# Minibinder changes against a putative pre-16S rRNA nuclease

The target was a putative pre-16S rRNA nuclease from Actinomycetota.

Target sequence: MVRALGVDLGSRRIGIAVSSGSVASPADTIERSGDPALDHRRLFALVAEWEADLLVIGMPYSLDGSNGPAAELIATEVEVLRATTPVPIEIYDERLTTVTAHRLLRDGGVKGRSRRQVVDKVAAAVLLQAWLDSRTPDSPNE

Starting binder: QDEEDEFLEELRDFGNDSDILKLLEIMIPAIKEILREGARRGEVNSRDYRLDKKMLRHLMELYREVEEFMRRRQ

Co-folded model of the target and the binder:
Amino acid sequence: MVRALGVDLGSRRIGIAVSSGSVASPADTIERSGDPALDHRRLFALVAEWEADLLVIGMPYSLDGSNGPAAELIATEVEVLRATTPVPIEIYDERLTTVTAHRLLRDGGVKGRSRRQVVDKVAAAVLLQAWLDSRTPDSPNE
Amino acid sequence: QDEEDEFLEELRDFGNDSDILKLLEIMIPAIKEILREGARRGEVNSRDYRLDKKMLRHLMELYREVEEFMRRRQ
Repeated sequence: MVRALGVDLGSRRIGIAVSSGSVASPADTIERSGDPALDHRRLFALVAEWEADLLVIGMPYSLDGSNGPAAELIATEVEVLRATTPVPIEIYDERLTTVTAHRLLRDGGVKGRSRRQVVDKVAAAVLLQAWLDSRTPDSPNE
Repeated sequence: QDEEDEFLEELRDFGNDSDILKLLEIMIPAIKEILREGARRGEVNSRDYRLDKKMLRHLMELYREVEEFMRRRQ
């Protein structure tokens, strides 16, 4: 069974989800330290902790398919991650889900540090669930 | 489409602890069913079963944390 780790690369926090079969679950949140290399080492520790085979990273394209400033920053960080990651990375287009709307709501004023951490990991689970739902089985159950 | 619109509306209220509990109330039974199926297949000592049990514990702790936030803030 493929075990994927869903990653929501937020500007202040990184949200983390983990798949169990066809179900995505919120797992953790990494507070941005100001040092991306440290943040990435913490991310890779979670890959090891959950024994993930794959990273799924959300990409917040603008609705017309262009890269806005947020998508450009994330694309740059993804290229750094590709060079250092212990597992493959897949990009998931957030326009195919409701995750873009969730990011706007998260940035729009959720209060309390503990609540923001919960929101971020649930956002990662929504992203990962959309990716899981988008996969077509190669064969039916028999 | 109508299902995606309803899900989007729930996400729009994401800062509401009640909506987070609704999502967890879907996730927790789904993980429990995965564990029940693993037990039926005799896989209770497998890597996946171990990690899925860990996830269930994590989700239940998260549920209690959010529930406590709701009690203290309402």

All structures and outcomes here come from computer prediction, with nothing measured in a lab.

## The target's strands and neighboring helices

The first mutant combined Met55Tyr and Leu59Asn in the binder's second helix. Met55 had rested on the target's Val18, Ser25, Ala27 and Trp50, and Leu59 on its Ser25 and Pro26. The result was a large predicted loss against the reference, at this point the starting binder. No reliable complex emerged, perhaps because this patch suited neither a bulky ring nor a polar amide.

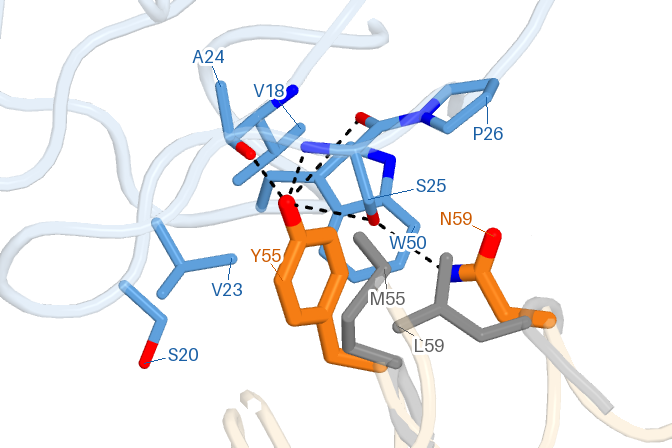
Met55Tyr and Leu59Asn near the target's Val18, Ser25, Pro26 and Trp50, with old side chains in gray, new ones in orange and target residues in blue. Here and below, any dashes link polar atoms that lie close in one sampled model; some don't hold up in repeat predictions, and the text doesn't count them.

Phe14Leu, in the first helix, came with Lys54Gln in the second. Phe14 had packed against the target's His102 and Val122, while Lys54 lay on its Trp50 and formed a salt bridge with its Glu49. This mutant scored below the reference. Leu14 only grazed the target, and Gln54 traded the salt bridge for a hydrogen bond, probably a weaker attraction.

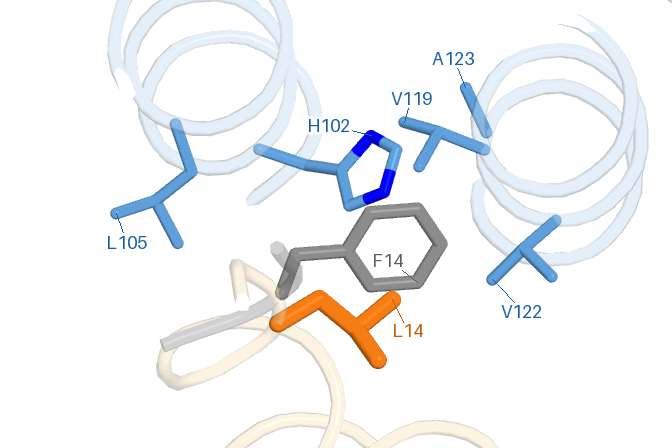
Phe14Leu beside the target's His102, Leu105 and Val122.

Glu4Lys, at a position with no stable contact, was paired with Lys54Leu, at the partner of the target's Glu49. The pair was expected to reduce affinity sharply. Lys4 stayed unengaged, and Leu54 kept only the packing on the target's Trp50, suggesting that hydrophobic contact could not replace the charge.

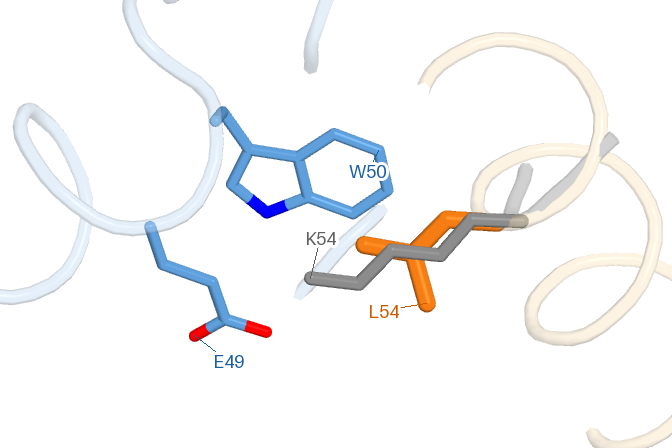
Lys54Leu beside the target's Glu49 and Trp50.

Lys54Leu appeared again with Ile31His, which replaced a first-helix residue lying on the target's Val23. The mutant scored far below the reference and had no dependable binding mode. A polar ring against valine may have compounded the missing charge at position 54.

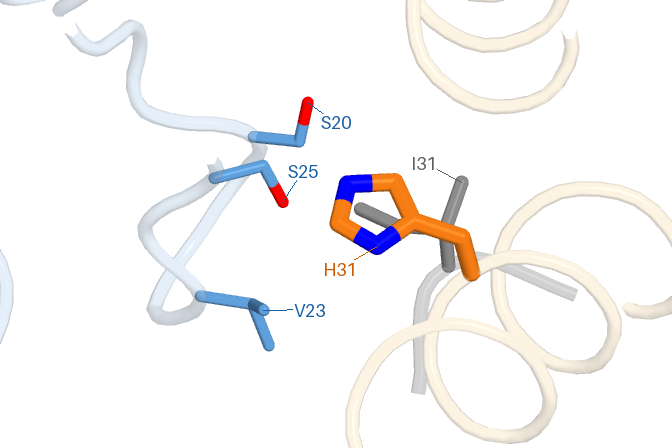
Ile31His near the target's Ser20, Val23 and Ser25.

Leu8Thr and Met27Tyr both altered the first helix, where Leu8 had no lasting contact and Met27 touched the target's Pro26. A predicted loss followed. Tyr27 still met the proline, but the binder shifted and its Phe14 left the target's His102. The rigid ring may have fitted less easily than methionine.

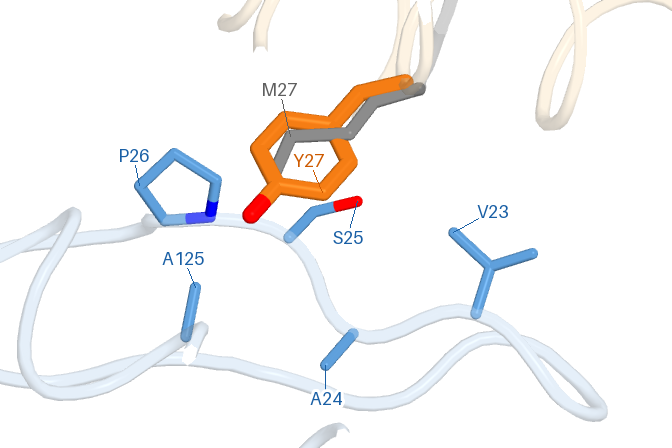
Met27Tyr near the target's Val23, Pro26 and Ala125.

Asp17Glu lengthened a first-helix residue that formed a salt bridge with the target's Arg115, and Ile31Lys put a charge at the contact with its Val23. Together they were expected to reduce affinity greatly, and the model found no convincing placement. As with histidine, a polar residue at position 31 was a plausible cause, though untested alone.

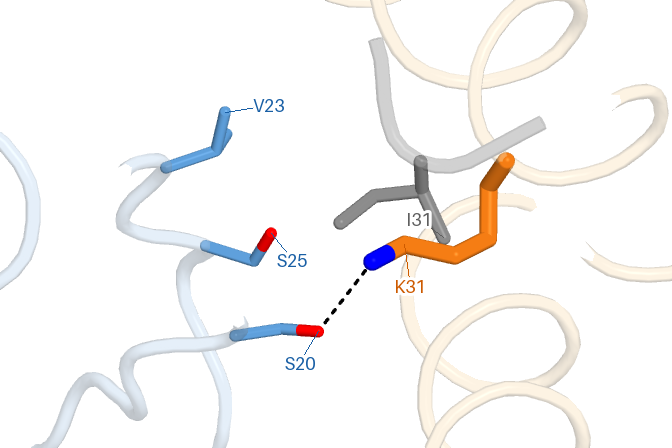
Ile31Lys near the target's Ser20, Val23 and Ser25.

Phe14Ile and Ile34Leu changed first-helix residues that had touched the target's His102 and Val122, and its Ser20 and Val23, respectively. The mutant scored about level with the reference and was not adopted. In a shifted complex, Ile14 reached the target's Val119 and Leu34 kept only its Ser20. An aromatic ring at position 14 therefore seemed dispensable, at least in this pairing.

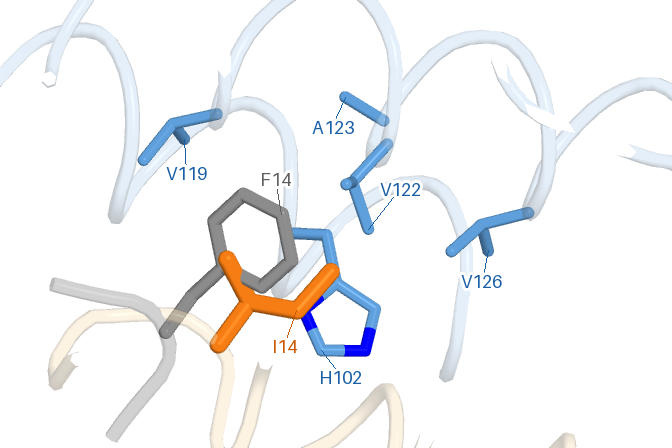
Phe14Ile near the target's His102, Val119 and Val122.

## Around the target's Arg3, His102 and Val118

Gly15Lys was combined with Asp48Met. Gly15, in the first helix, had made a backbone hydrogen bond to the target's Arg115, while Asp48, in the second, touched its Met1 and paired with its Arg3. The predicted loss was large. The binder moved, Lys15 found no steady partner, and Met48 kept its packing without the salt bridge. Either missing polar interaction could have mattered.

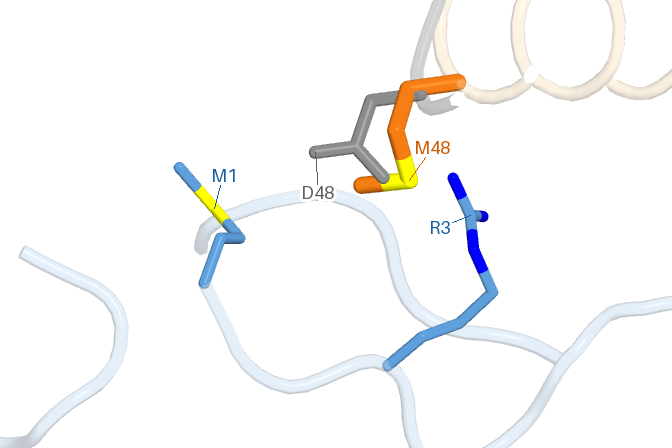
Asp48Met beside the target's Met1 and Arg3.

Phe14Leu returned, again replacing the ring on the target's His102 and Val122, now with Arg50Gln at a second-helix salt bridge to its Glu51. This mutant fell below the reference in the scoring. Leu14 retained only the histidine contact, and Gln50 disengaged. Since isoleucine had been tolerated at position 14, the lost charge pair was a reasonable suspect.

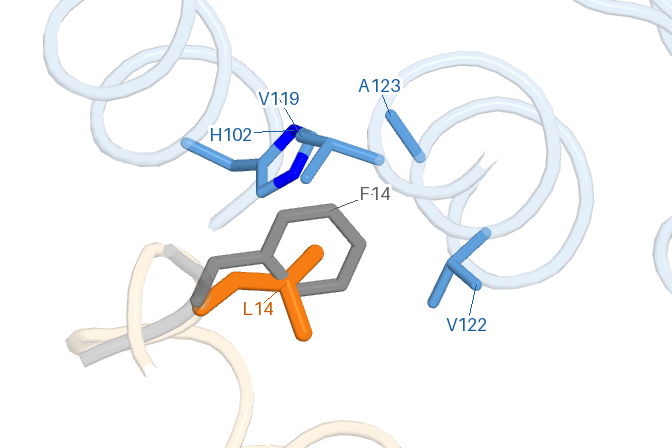
Phe14Leu near the target's His102, Val119 and Val122.

Met55Pro and Glu65Asp lay in the second helix. Met55 had covered the target's Val18 and Trp50, among others, whereas Glu65 merely brushed its Ser114 and Val118. Affinity was expected to drop steeply, and no trustworthy complex formed. Proline probably disturbed the helix while also removing methionine's packing.

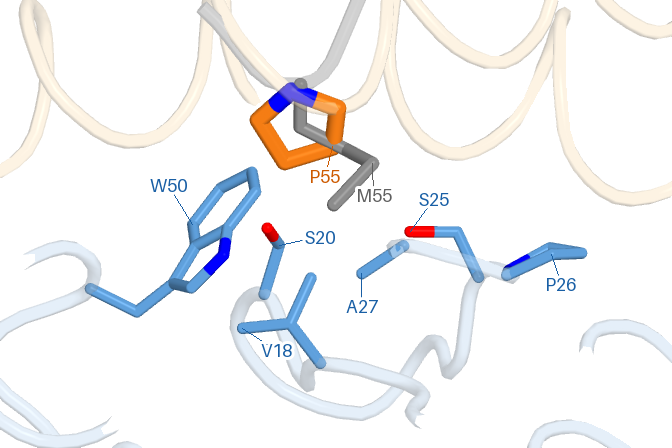
Met55Pro near the target's Val18, Ser25, Ala27 and Trp50.

Leu51Ile and Asp52Asn changed second-helix neighbors. Leu51 had sat against the target's Arg3, Trp50 and Glu51, and Asp52 had formed a salt bridge with its Arg3 and a hydrogen bond with its Ser20. The mutant scored far below the reference. Both new residues kept those partners, but the binder shifted and Asn52 offered only hydrogen bonds. Losing the charge, or adding a β-branched residue to the helix, may have been responsible.

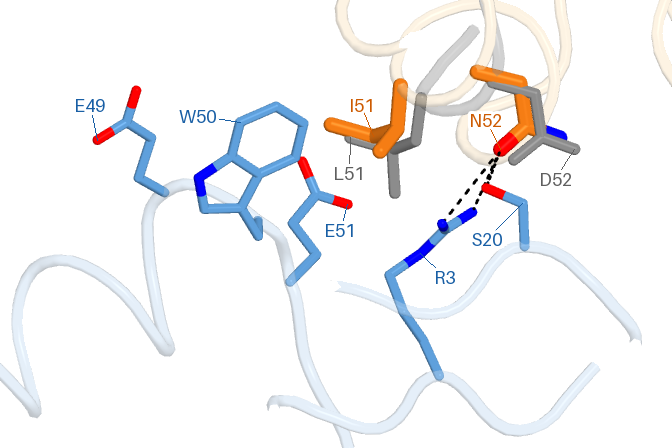
Leu51Ile and Asp52Asn beside the target's Arg3, Ser20, Trp50 and Glu51.

Glu4Leu, at a position without steady contact, accompanied Ile20Gln, at a first-helix residue resting on the target's Val118. This brought a large predicted loss and an uncertain binding mode. Glutamine's amide was probably a poor match for that valine-rich surface.

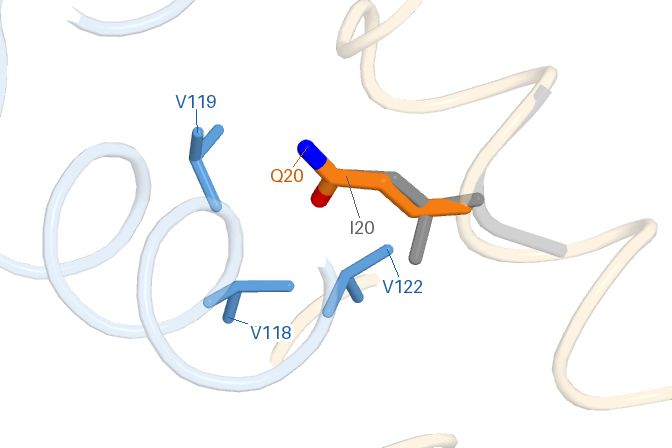
Ile20Gln near the target's Val118, Val119 and Val122.

Leu11Ile altered a first-helix residue that skimmed the target's Thr98, His102 and Leu105, while Asp48Trp replaced a salt-bridge partner of its Arg3. The pair was expected to reduce affinity severely. Ile11 had no stable contact, and Trp48 lay on the target's Met1 and Arg3. As with methionine, packing apparently could not substitute for the acid.

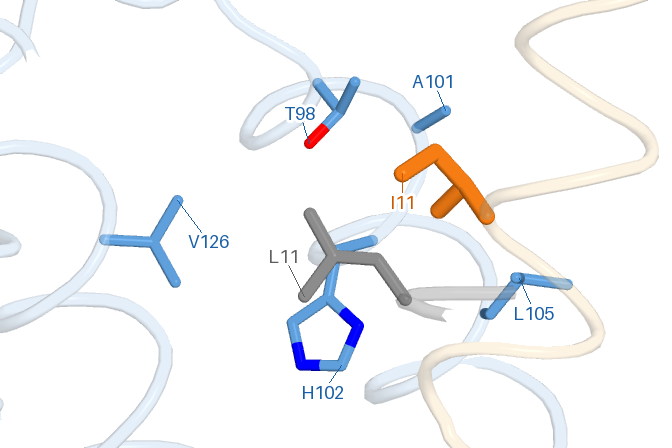
Leu11Ile near the target's Thr98, His102 and Leu105.

## The target's Val110–Val119 stretch and Glu49–Glu51 edge

Asp17Phe and Ala30Lys were made together in the first helix. Asp17 had packed and paired with the target's Arg115, and Ala30 had touched its Val23. The mutant scored above the reference and replaced it. Phe17 lay against the arginine and Lys30 against the valine, while the binder shifted, releasing its Arg12 from the target's Leu105 and its Phe14 from the target's His102. The ring may have suited the arginine and nearby valines better than an acid did, although neither change was isolated.

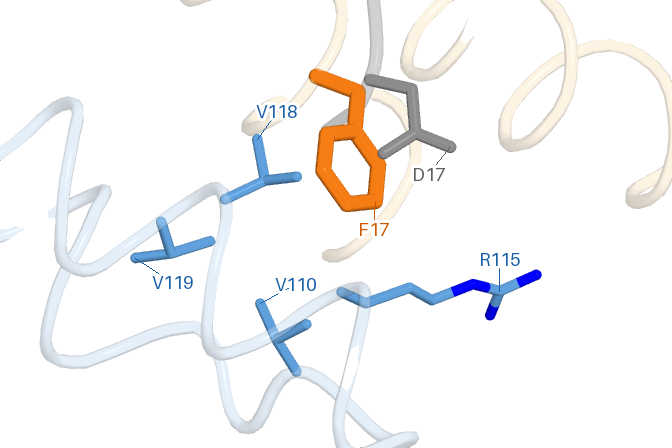
Asp17Phe among the target's Val110, Arg115, Val118 and Val119.

On this new reference, Asn16Val was combined with Lys54Arg. Asn16, in the first helix, had lightly touched the target's Leu104 and Val110, and Lys54 had engaged its Glu49 and Trp50. The pair was expected to enhance affinity and was carried forward as the reference. Arg54 preserved the salt bridge and packing. The binder's Val16, Phe17 and Asp13 now all met the target's Val110, and Asp13 hydrogen-bonded to the backbone of its Lys111. Closer engagement of that loop may have outweighed contacts lost by the binder's Arg47 and Met55.

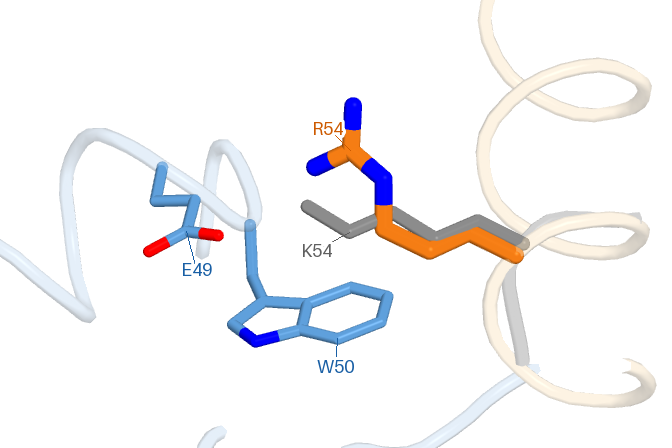
Lys54Arg beside the target's Glu49 and Trp50.

Leu51Phe and Arg54Phe placed rings at residues that had flanked the target's Trp50, with Leu51 also touching its Arg3 and Glu51, and Arg54 pairing with its Glu49. A large predicted loss resulted. Both rings met the tryptophan, but the salt bridge at position 54 disappeared, as did the one from the binder's Asp52 to the target's Arg3. Added bulk seemed a poor exchange for charge pairing.

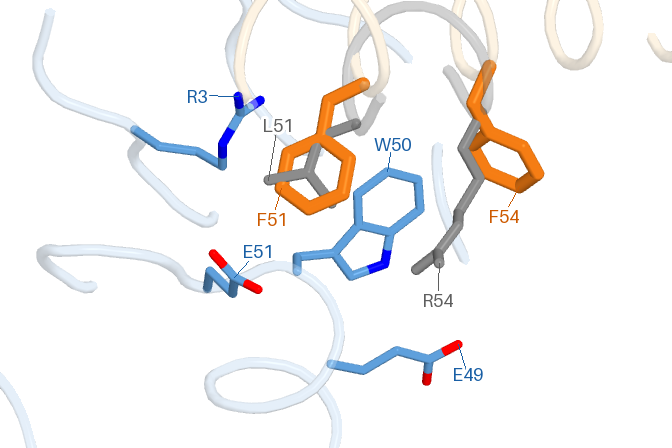
Leu51Phe and Arg54Phe near the target's Arg3, Glu49, Trp50 and Glu51.

Arg47Trp and Leu62His changed the second helix, where Arg47 had paired with the target's Glu51 and Leu62 had nestled against its Pro26, Val118 and Lys121. The mutant scored far below the reference, with no credible docked structure. Either the lost charge or a polar ring in a largely nonpolar site could have been the cause.

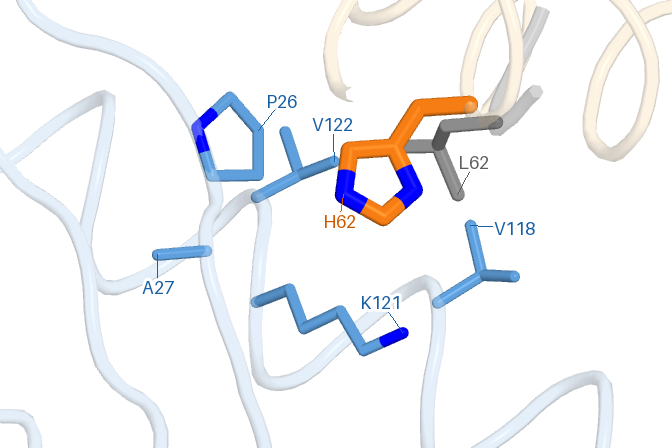
Leu62His near the target's Pro26, Val118 and Lys121.

Phe17Met came with Asp52Leu. Phe17 had spanned the target's Val110, Arg115, Val118 and Val119, and Asp52 had bonded to its Arg3 and Ser20. These changes were expected to reduce affinity. Met17 kept only the arginine, and Leu52 simply rested on the serine, so both reduced coverage and lost polar bonds may have contributed.

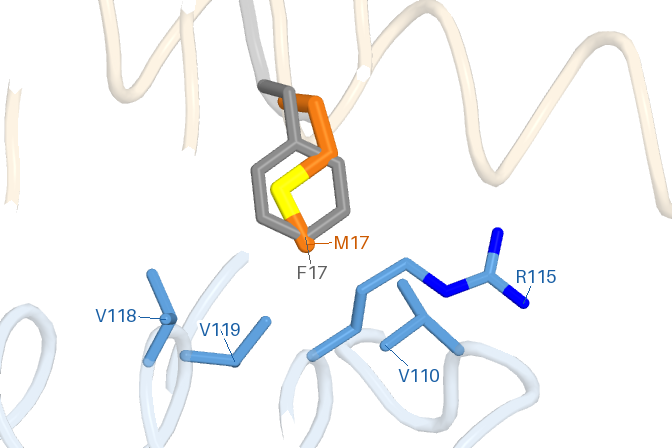
Phe17Met among the target's Val110, Arg115, Val118 and Val119.

Val16Met altered a contact with the target's Val110, and Phe69Tyr a second-helix contact with its Arg115. Predicted affinity was essentially unchanged, so the reference stayed. Tyr69 kept the arginine, and Met16 also reached the target's Leu104, Asp107 and Val119. The binder's Asp13, however, let go of the target's loop, possibly canceling any benefit.

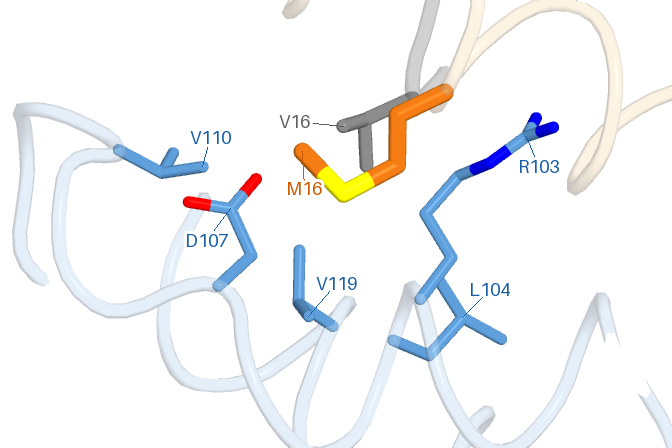
Val16Met near the target's Leu104, Asp107, Val110 and Val119.

## The design and the target's preferences

The best design carried Asn16Val, Asp17Phe, Ala30Lys and Lys54Arg. It scored above the starting binder, and its interface was predicted with confidence.

Final binder: QDEEDEFLEELRDFGVFSDILKLLEIMIPKIKEILREGARRGEVNSRDYRLDKRMLRHLMELYREVEEFMRRRQ

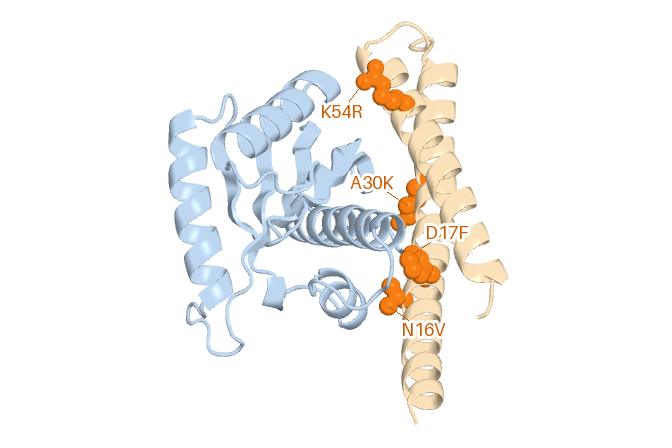
The whole final complex, with the target in pale blue, the binder in pale orange and side chains that differ from the start as orange spheres.

Every mutant held two changes, so preferences at single positions remain inferences. The predictions favored nonpolar coverage of the target's Leu104, Val110, Val118, Val119 and Val122, supplied by the binder's Val16, Phe17 and Ile20. Methionine also appeared acceptable at position 16. Along the target's strands, they favored keeping the binder's Met27, Ile31, Met55, Leu59 and Leu62, with Leu51 against the target's Trp50.

They also favored complementary charges: acids at binder positions 48 and 52 for the target's Arg3, arginine or lysine at 54 for its Glu49, and arginines at 47 and 50 for its Glu51. Every mutant that neutralized one of these scored below its reference. The starting salt bridge from binder position 17, by contrast, appeared expendable.

The predictions argued against polar residues at binder positions 20, 31, 59 and 62, proline or tyrosine at 55, and exchanging the paired charges of the second helix for hydrophobic bulk.